Researcher: The target is a HigA2-like helix-turn-helix domain-containing protein from Gammaproteobacteria, or perhaps one domain of it: MNRVEGVSLVFQINFTVKPHKQKDMIHALMNHSGLMLSDLAVLIGFSIEKMRAVFLREDFFNEEEALKLVQCFCMAFGE
The binder is a nanobody, and its starting sequence is: DVQLQESGGGLVQAGGSLRLSCAASGSVSSLAMRGWWRQAPGKEREFVARIMRLAPNLLADSVKGRFTISIDSAENTLALQMNRLKPEDTAVYYCFALRRLVYWGQGTQVTVSS

Folding the sequences together gives this model.
């Protein structure tokens, strides 16, 4: 039951993640993990420049990229 | 909680190989990411490799082509195969896992003599 619920949450987050909320998700991952932004970018598989731009609200992740971010977020904070 | 236990460290001559293992206990079935970091004396910790669902394995440039990261089919044992070791690979190697919290192992010493 929790596994099915966790998958459903990932789909919901993926469809509703707005560009301005992507920074908040990155910030939460950094705070929770204790990793610097550049380390987090490497771990998820983003370029450091793209990750920084999204964190500064100067750019945003496309659908495929946002899925990677949401997956990491759900595993870190999900049930 | 998840508890991590590294093994396989030791002393090896340059050019040699070692295989590190990281056993995980507790609730491991939904770990988002597992990997290895290392810290040499007097240096900041350095990313080595990570494995996660829905992405290719990722290794630091300094170890690409020499190290391989893998997980046992039961997903309870993370491994790092280290080939063609160099003295600069000398460090304490820590496994980590991400699940709600970041979990760290206690570290295993790898010493590469010239």
């Amino acid at each position: 039951m929790n596994r099915v619920e966790g998958v459903s949450l990932v789909f919901q987050i993926n469809f509703t993640v707005k560009p301005h909320k992507q920074k908040d998700m990155i910030h939460a991952l950094m705070n929770h993990s204790g990793l610097m932004l550049s380390d987090l970018a490497v771990l998820i598989g983003f370029s450091i420049e793209k990750m920084r731009a999204v964190f500064l609200r100067e750019d945003f992740f496309n659908e495929e990229e946002a899925l990677k971010l949401v997956q990491c977020f759900c595993m870190a904070f999900g049930e | 909680d998840v508890q991590l236990q590294e093994s396989g460290g030791g002393l090896v001559q340059a050019g040699g190989s070692l295989r590190l293992s990281c056993a995980a206990s507790g609730s491991v079935s939904s770990l988002a990411m597992r990997g290895w970091w290392r810290q040499a004396p007097g240096k900041e910790r350095e990313f080595v490799a990570r494995i996660m669902r829905l992405a290719p394995n990722l290794l630091a440039d300094s170890v690409k082509g020499r190290f391989t990261i893998s997980i046992d089919s039961a997903e309870n044992t993370l491994a790092l195969q280290m080939n063609r070791l160099k003295p600069e690979d000398t460090a304490v190697y820590y496994c980590f896992a991400l699940r709600r919290l970041v979990y760290w192992g206690q570290g295993t010493q790898v010493t590469v003599s010239s």
Both chains are numbered sequentially as shown, so the nanobody numbers follow no antibody scheme. Where on the target is the site?

Modeller: It is mostly helical: target Leu29, His32, Ser33, Asp39, Val42, Leu43, Ile44, Gln71, Cys72, Cys74, Met75, Ala76 and Phe77, plus Leu35, Gly45, Gly78 and Glu79 in loops. Much of it is nonpolar, with acidic Asp39 and Glu79 among the exceptions. The structures are modelled, and each effect comes from comparing interface scores out of a structure prediction model, so nothing here is measured.

Researcher: Start in the third binding loop, CDR3. What does p.Arg99Asn + p.Leu101Val do?

Modeller: Computed binding stays about level, so the starting sequence remains the parent sequence. Asparagine removes a positive charge and valine is a slightly smaller nonpolar residue, but the model cannot place the nanobody reliably with either version. There are no contacts to explain the result.

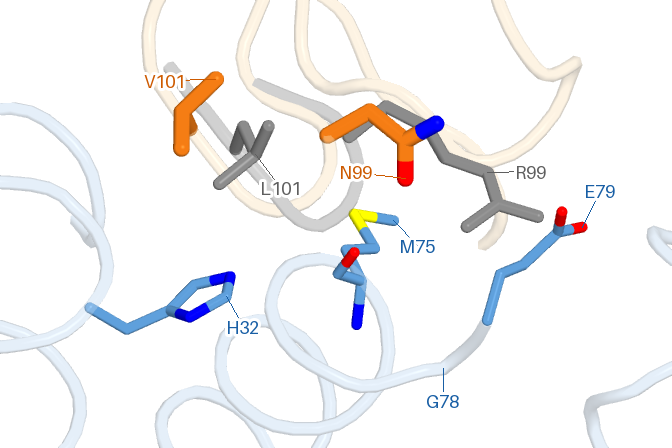
Close-up of p.Arg99Asn + p.Leu101Val, with the old side chains gray, the new ones orange, and target His32, Met75, Gly78 and Glu79 blue. In every panel, a dashed line is a polar contact in that particular model; the description keeps to bonds found in a majority of the models.

Researcher: Next, p.Val102Ser, near the end of CDR3?

Modeller: Computed binding goes up, and this design becomes the parent sequence. Val102 has no dependable placement to compare with. Ser102 has one: it shares a backbone-to-backbone hydrogen bond with target Ser33, its side chain hydrogen-bonds to the Ser33 backbone, and it rests against target Leu35. A likely reason is that serine's hydroxyl can hydrogen-bond, which valine's side chain cannot.

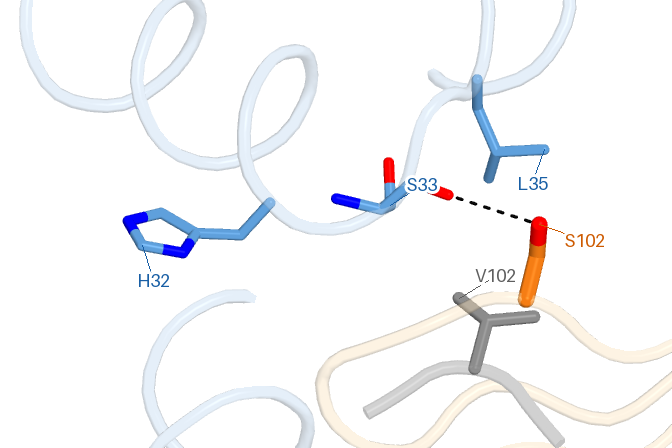
Close-up of p.Val102Ser beside target His32, Ser33 and Leu35.

Researcher: And p.Ala55Val + p.Leu58Phe + p.Ser102Leu, which spans CDR2 and CDR3?

Modeller: This one is expected to hurt, so the parent sequence is kept. There, Ala55 lightly meets target Gln71, Leu58 grazes Val42 through Gly45, and Ser102 holds Ser33. With all three changes, the reliable placement disappears. Leucine cannot replace serine's side-chain hydrogen bond, which may contribute, but the three effects cannot be separated.

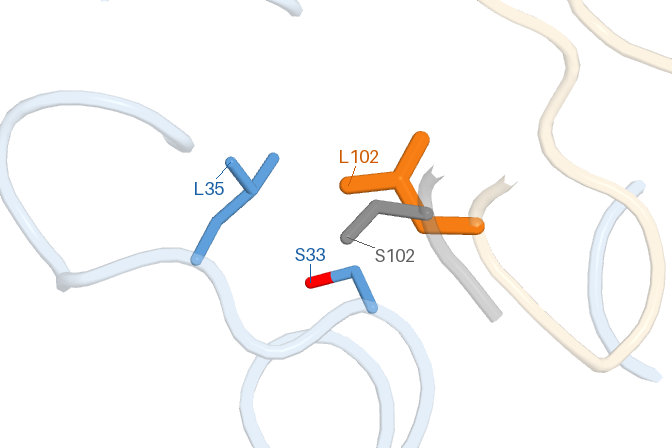
Close-up of p.Ser102Leu with target Ser33 and Leu35.

Researcher: Back in CDR3, what about p.Leu98Phe + p.Arg100Tyr?

Modeller: Computed binding goes up by a large margin, and the pair is carried forward. Leu98 touches target Ser33 and Ala76; Phe98 keeps both and adds Leu29 and His32. Arg100 has only a mutual backbone hydrogen bond with Ala76. Tyr100 keeps it, gains a hydrogen bond from its own backbone to His32, packs against Phe77, and uses its side chain to hydrogen-bond to the Gly78 backbone.

Nearby, Arg50 gains a hydrogen bond to the Ile44 backbone and Arg99 one to the Met75 backbone. Ser102 trades its packing on Leu35 for packing on Ser33 and loses the mutual backbone bond there, while Met52 lets go of Met75. The two aromatic rings probably suit this largely nonpolar surface, though their shares of the gain are unknown.

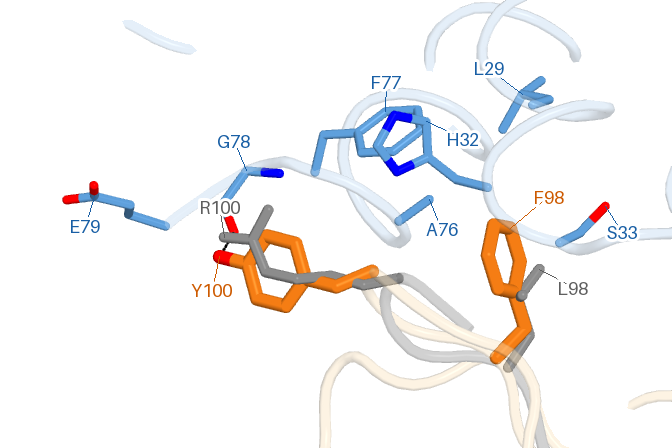
Close-up of p.Leu98Phe + p.Arg100Tyr with target Leu29, His32, Ser33, Ala76, Phe77, Gly78 and Glu79.

Researcher: Now p.Met33Ile in CDR1, together with p.Arg99Lys + p.Leu101Arg in CDR3?

Modeller: Computed binding goes up again, and this design is the new parent sequence. Met33 packs against target Cys72 alone, whereas Ile33 reaches Leu43, Cys72 and Met75. Lys99 keeps arginine's side-chain hydrogen bonds to the backbones of Met75 and Gly78 and adds packing on Ala76. Position 101 only skims His32 either way. Elsewhere, Trp37 gains Leu35 and Met52 regains Met75. The wider nonpolar contact around Ile33 is a plausible reason, but no single change can be credited.

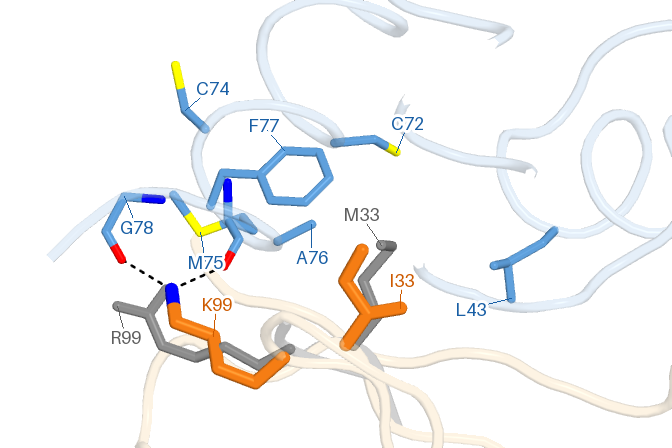
Close-up of p.Met33Ile + p.Arg99Lys with target Leu43, Cys72, Cys74, Met75, Ala76, Phe77 and Gly78.

Researcher: In CDR2, how does p.Leu54Met fare?

Modeller: It is practically neutral, and the parent sequence does not change. Leu54 has slight contact with target Gln71 and Met75; Met54 packs against Met1 instead. One modest nonpolar contact seems to stand in for another.

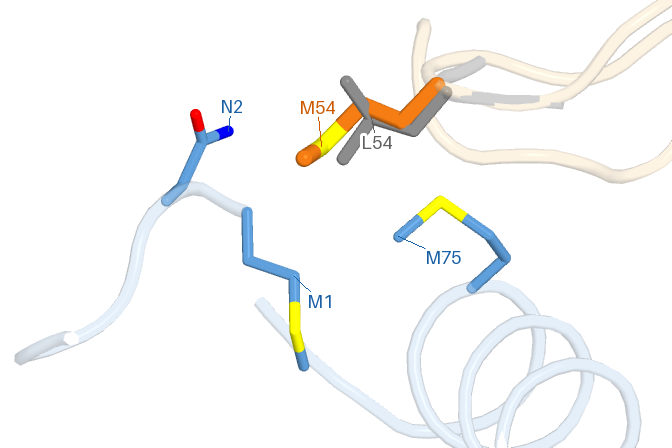
Close-up of p.Leu54Met with target Met1, Asn2 and Met75.

Researcher: What of p.Arg34Lys in CDR1 with p.Arg53Ala in CDR2?

Modeller: Computed binding goes down, so neither change is kept. Position 34 has no steady target contact before or after, and position 53 grazes Met75 in both versions. The differences lie next door: Leu31 loses Met75, and Ile33 loses Cys72 and Met75, while Ala32 picks up Met75. That net loss of nonpolar contact may matter, but it does not show which change is responsible.

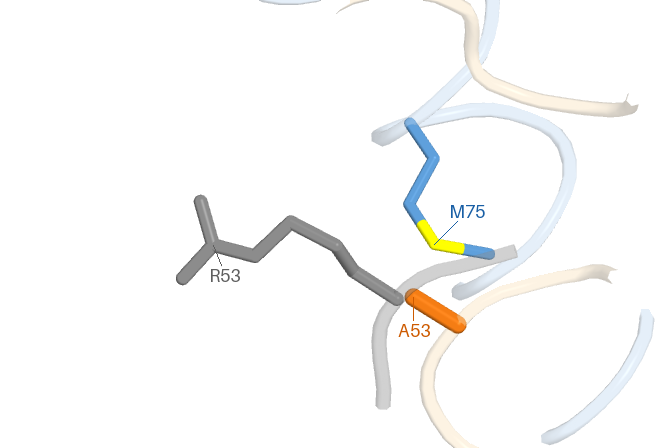
Close-up of p.Arg53Ala with target Met75.

Researcher: Then p.Phe98Leu + p.Tyr100Ser in CDR3?

Modeller: This is expected to hurt badly, and the parent sequence stands. Leu98 keeps target Ser33 and Ala76 but loses Leu29 and His32. Ser100 keeps the backbone hydrogen bonds to His32 and Ala76 but gives up Phe77 and the side-chain bond to Gly78. Trp37 also loses Leu35, and Lys99 loses Ala76. Smaller side chains covering less nonpolar surface would fit the drop, without dividing the blame.

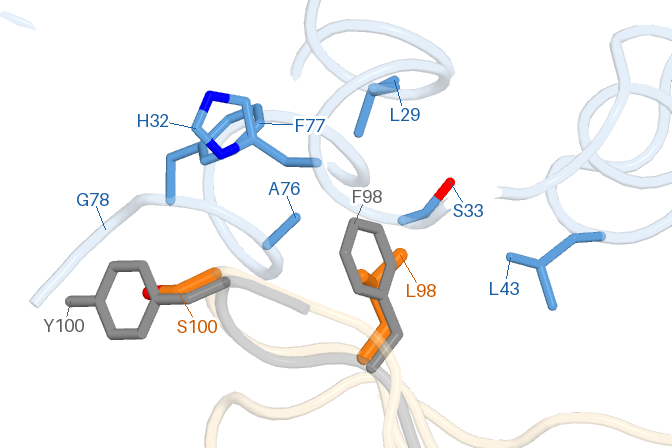
Close-up of p.Phe98Leu + p.Tyr100Ser with target Leu29, His32, Ser33, Leu43, Ala76, Phe77 and Gly78.

Researcher: Same loop, p.Phe98Tyr + p.Lys99Glu + p.Tyr100Glu?

Modeller: Computed binding goes down sharply, so nothing carries over. In the parent sequence, these residues cover target Leu29, His32, Ser33, Ala76 and Phe77 and hydrogen-bond to the backbones of Met75 and Gly78. The variant has no trustworthy placement. Two negative charges, one of them replacing a positive lysine, are probably unwelcome beside a nonpolar patch and acidic Glu79, though the three changes remain entangled.

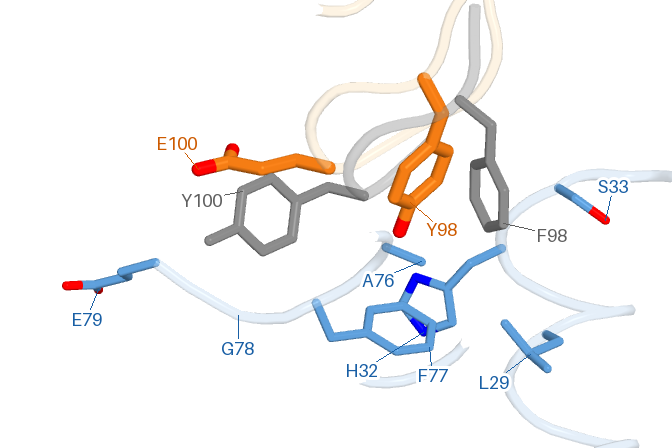
p.Phe98Tyr + p.Tyr100Glu laid onto the earlier design's pose, with target Leu29, His32, Ser33, Ala76, Phe77, Gly78 and Glu79.

Researcher: What does p.Tyr100Phe do alone?

Modeller: Computed binding is essentially unchanged, and the parent sequence keeps its tyrosine. Phe100 retains the backbone hydrogen bonds to target His32 and Ala76 and the packing on Phe77. Only the side-chain hydrogen bond to the Gly78 backbone goes, because phenylalanine lacks the hydroxyl. That bond seems to add little here.

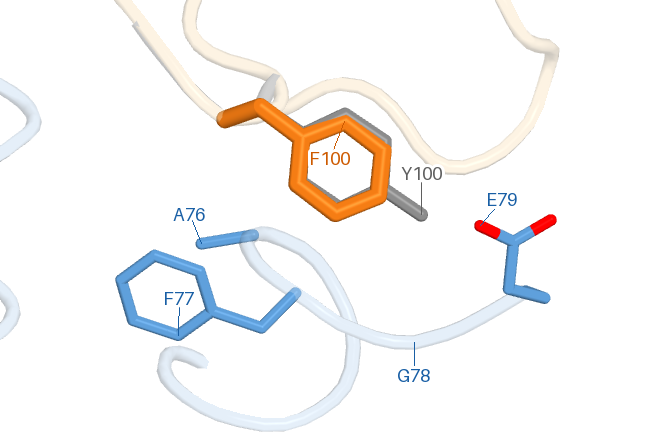
Close-up of p.Tyr100Phe with target Ala76, Phe77, Gly78 and Glu79.

Researcher: And p.Ser102Ala, also alone?

Modeller: No real difference is predicted, so Ser102 stays in the parent sequence. Alanine cannot make serine's side-chain hydrogen bond to the Ser33 backbone, but it still packs on Ser33 and gains a mutual backbone hydrogen bond with target His32. Met52 loses Met75. The new backbone bond may offset the lost one.

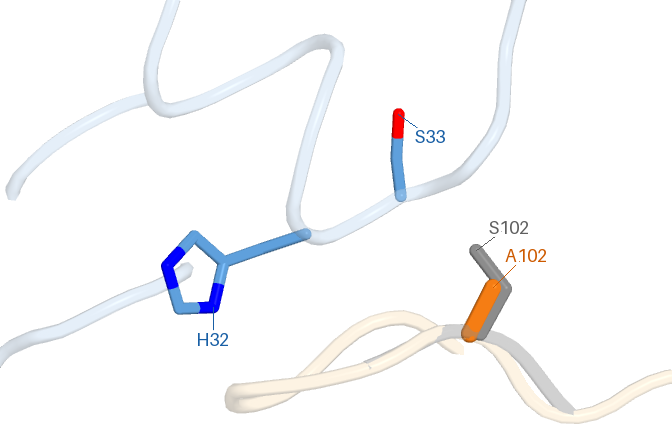
Close-up of p.Ser102Ala with target His32 and Ser33.

Researcher: What about p.Arg53Lys + p.Leu58Pro in CDR2, plus p.Phe96Asn at the start of CDR3?

Modeller: Computed binding falls steeply, and the parent sequence is retained. Arg53 and Leu58 have only light contacts there, but Phe96 packs on target Leu35 and Leu43. The combined variant loses its reliable placement. Putting polar asparagine where an aromatic ring meets two leucines is a plausible cause, yet the proline could matter too.

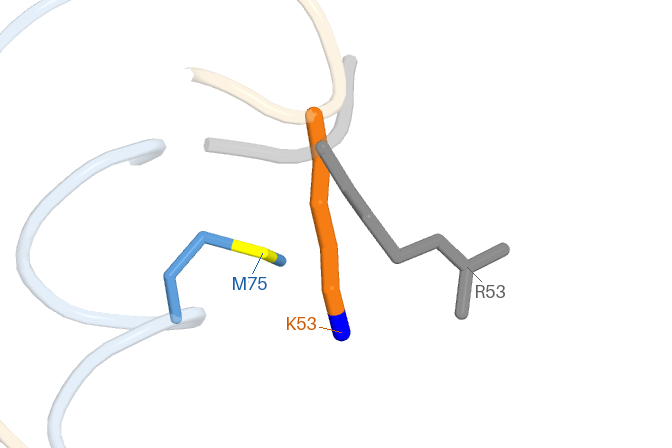
p.Arg53Lys laid onto the earlier design's pose, with target Met75.

Researcher: In CDR2, p.Arg50His by itself?

Modeller: It is expected to hurt a great deal, so Arg50 remains. Arginine's side chain hydrogen-bonds to the backbones of target Leu43 and Ile44 and packs on Leu43; histidine keeps the Leu43 contacts but loses Ile44. Trp37 also loses Leu35 and Val42, and Arg45 loses its salt bridge with target Asp39. The shorter histidine probably cannot do all that arginine does.

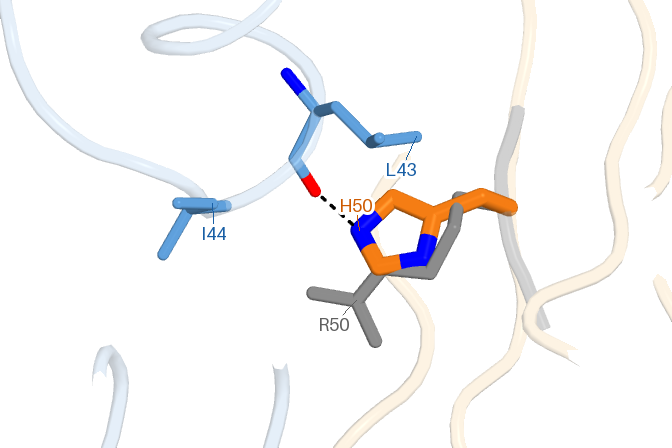
Close-up of p.Arg50His with target Leu43 and Ile44.

Researcher: Now p.Leu31His in CDR1 + p.Leu54Ile in CDR2 + p.Phe98Tyr in CDR3?

Modeller: Computed binding drops heavily, leaving the parent sequence in place. Tyr98 actually keeps all of phenylalanine's packing and adds a side-chain hydrogen bond to the Leu29 backbone. Ile54 gains a backbone hydrogen bond to Gln71 and firmer packing on Gln71 and Met75. Against that, His31 loses Glu79, Ile33 loses Leu43, Trp37 loses Val42, and Tyr100 loses its backbone bond to His32. These mixed contacts do not fully explain so large a fall.

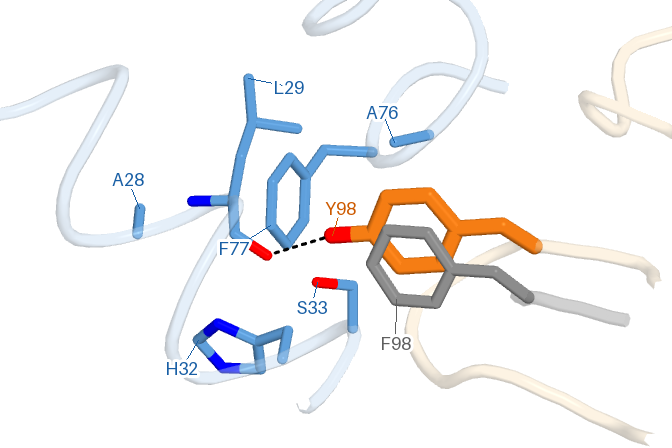
Close-up of p.Phe98Tyr with target Ala28, Leu29, His32, Ser33, Ala76 and Phe77.

Researcher: And p.Leu31Ile + p.Ile33Phe in CDR1 with p.Phe98Leu in CDR3?

Modeller: Computed binding goes far down, and none of the three is adopted. Ile31 loses leucine's contacts with target Met75 and Glu79, Phe33 gives up Met75, and Leu98 again loses Leu29 and His32. Lys99 lets go of Ala76, while Tyr100 gains Glu79. Reduced nonpolar contact is the likeliest thread, with no way to rank the changes.

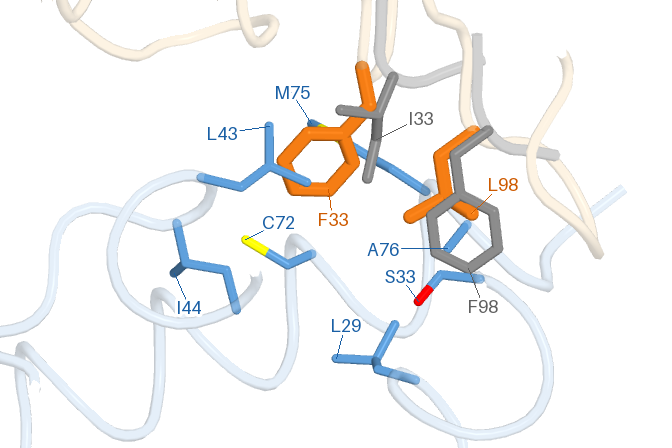
Close-up of p.Ile33Phe + p.Phe98Leu with target Leu29, Ser33, Leu43, Ile44, Cys72, Met75 and Ala76.

Researcher: How about p.Leu31Tyr + p.Arg50Ile + p.Arg53Thr?

Modeller: A severe loss is predicted, so the parent sequence carries on. Its Leu31 packs on target Met75 and Glu79, and its Arg50 hydrogen-bonds to the backbones of Leu43 and Ile44. The variant cannot be placed with confidence. Isoleucine's side chain cannot form hydrogen bonds, which may be part of the problem, but the other two changes are not excluded.

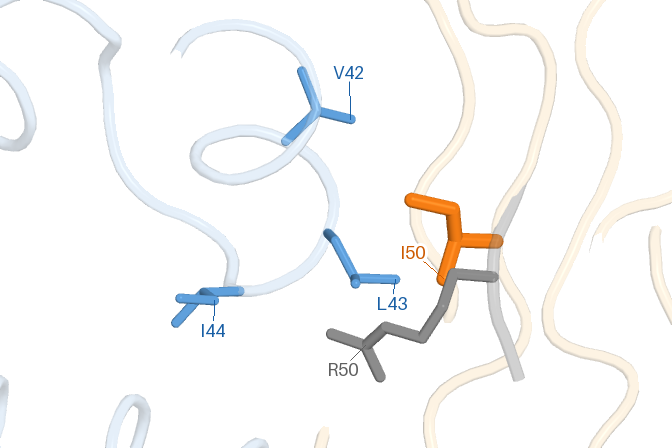
Close-up of p.Arg50Ile with target Val42, Leu43 and Ile44.

Researcher: Returning to position 100, p.Tyr100Met?

Modeller: Computed binding holds steady, and the parent sequence is unaltered. Met100 loses the hydrogen bonds to target His32 and the Gly78 backbone but keeps the mutual backbone bond with Ala76 and the packing on Phe77. A sizeable nonpolar side chain seems to suffice here, aromatic or not.

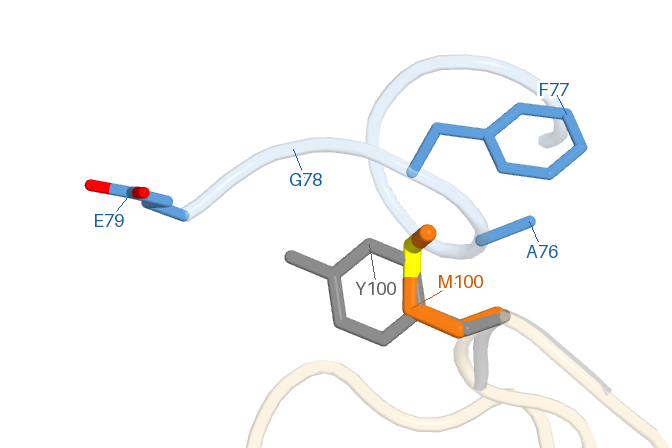
Close-up of p.Tyr100Met with target Ala76, Phe77, Gly78 and Glu79.

Researcher: And p.Ser102Tyr?

Modeller: Computed binding goes down dramatically, so serine is kept. Ser102 sits against target Ser33 and hydrogen-bonds to its backbone; with Tyr102 the model finds no dependable placement. Since alanine is tolerated here, the bulk of tyrosine is a likelier culprit than the missing serine.

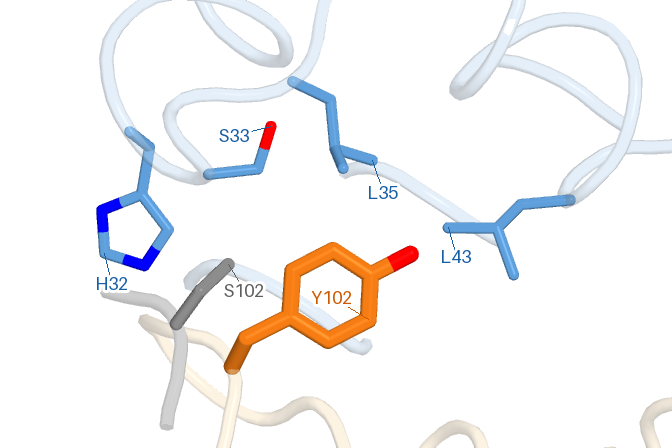
Close-up of p.Ser102Tyr with target His32, Ser33, Leu35 and Leu43.

Researcher: Which design is best overall?

Modeller: The one carrying p.Met33Ile + p.Leu98Phe + p.Arg99Lys + p.Arg100Tyr + p.Leu101Arg + p.Val102Ser. Its computed binding is far above the start, and its interface is modelled with confidence. Whether it binds in reality is unknown.
Its full sequence is: DVQLQESGGGLVQAGGSLRLSCAASGSVSSLAIRGWWRQAPGKEREFVARIMRLAPNLLADSVKGRFTISIDSAENTLALQMNRLKPEDTAVYYCFAFKYRSYWGQGTQVTVSS

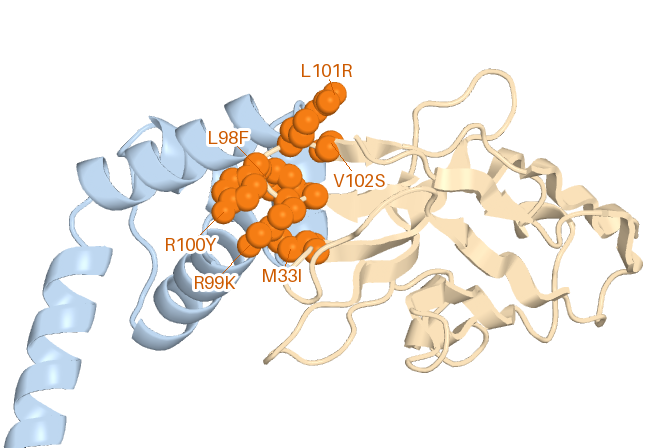
The whole final complex, with the target pale blue, the nanobody pale orange, and the side chains that differ from the start shown as orange spheres.

Researcher: So what does this target want from a binder?

Modeller: The predictions favor a broad nonpolar face with a few well-placed polar contacts. In CDR3, Phe96 covers target Leu35 and Leu43, and Phe98 covers Leu29, His32, Ser33 and Ala76. Replacements at both positions go with losses, but always alongside other changes. Position 100 favors a sizeable nonpolar or aromatic side chain against Phe77: tyrosine, phenylalanine and methionine score alike. Position 102 favors something small, serine or alanine.

Arg50 is the clearest polar requirement, since histidine alone costs a lot. A positive residue at 99 can reach the Met75 and Gly78 backbones. Leu31 and Ile33 supply nonpolar contact near Met75, while framework residues Trp37, Phe47 and Trp104 add more, and Arg45 pairs with Asp39.

What to avoid is bulk at 102 and loss of arginine at 50. More tentatively, because the evidence comes from combined changes, also avoid acidic residues at 99 and 100, a polar residue at 96, and shrinking 98 and 100 together.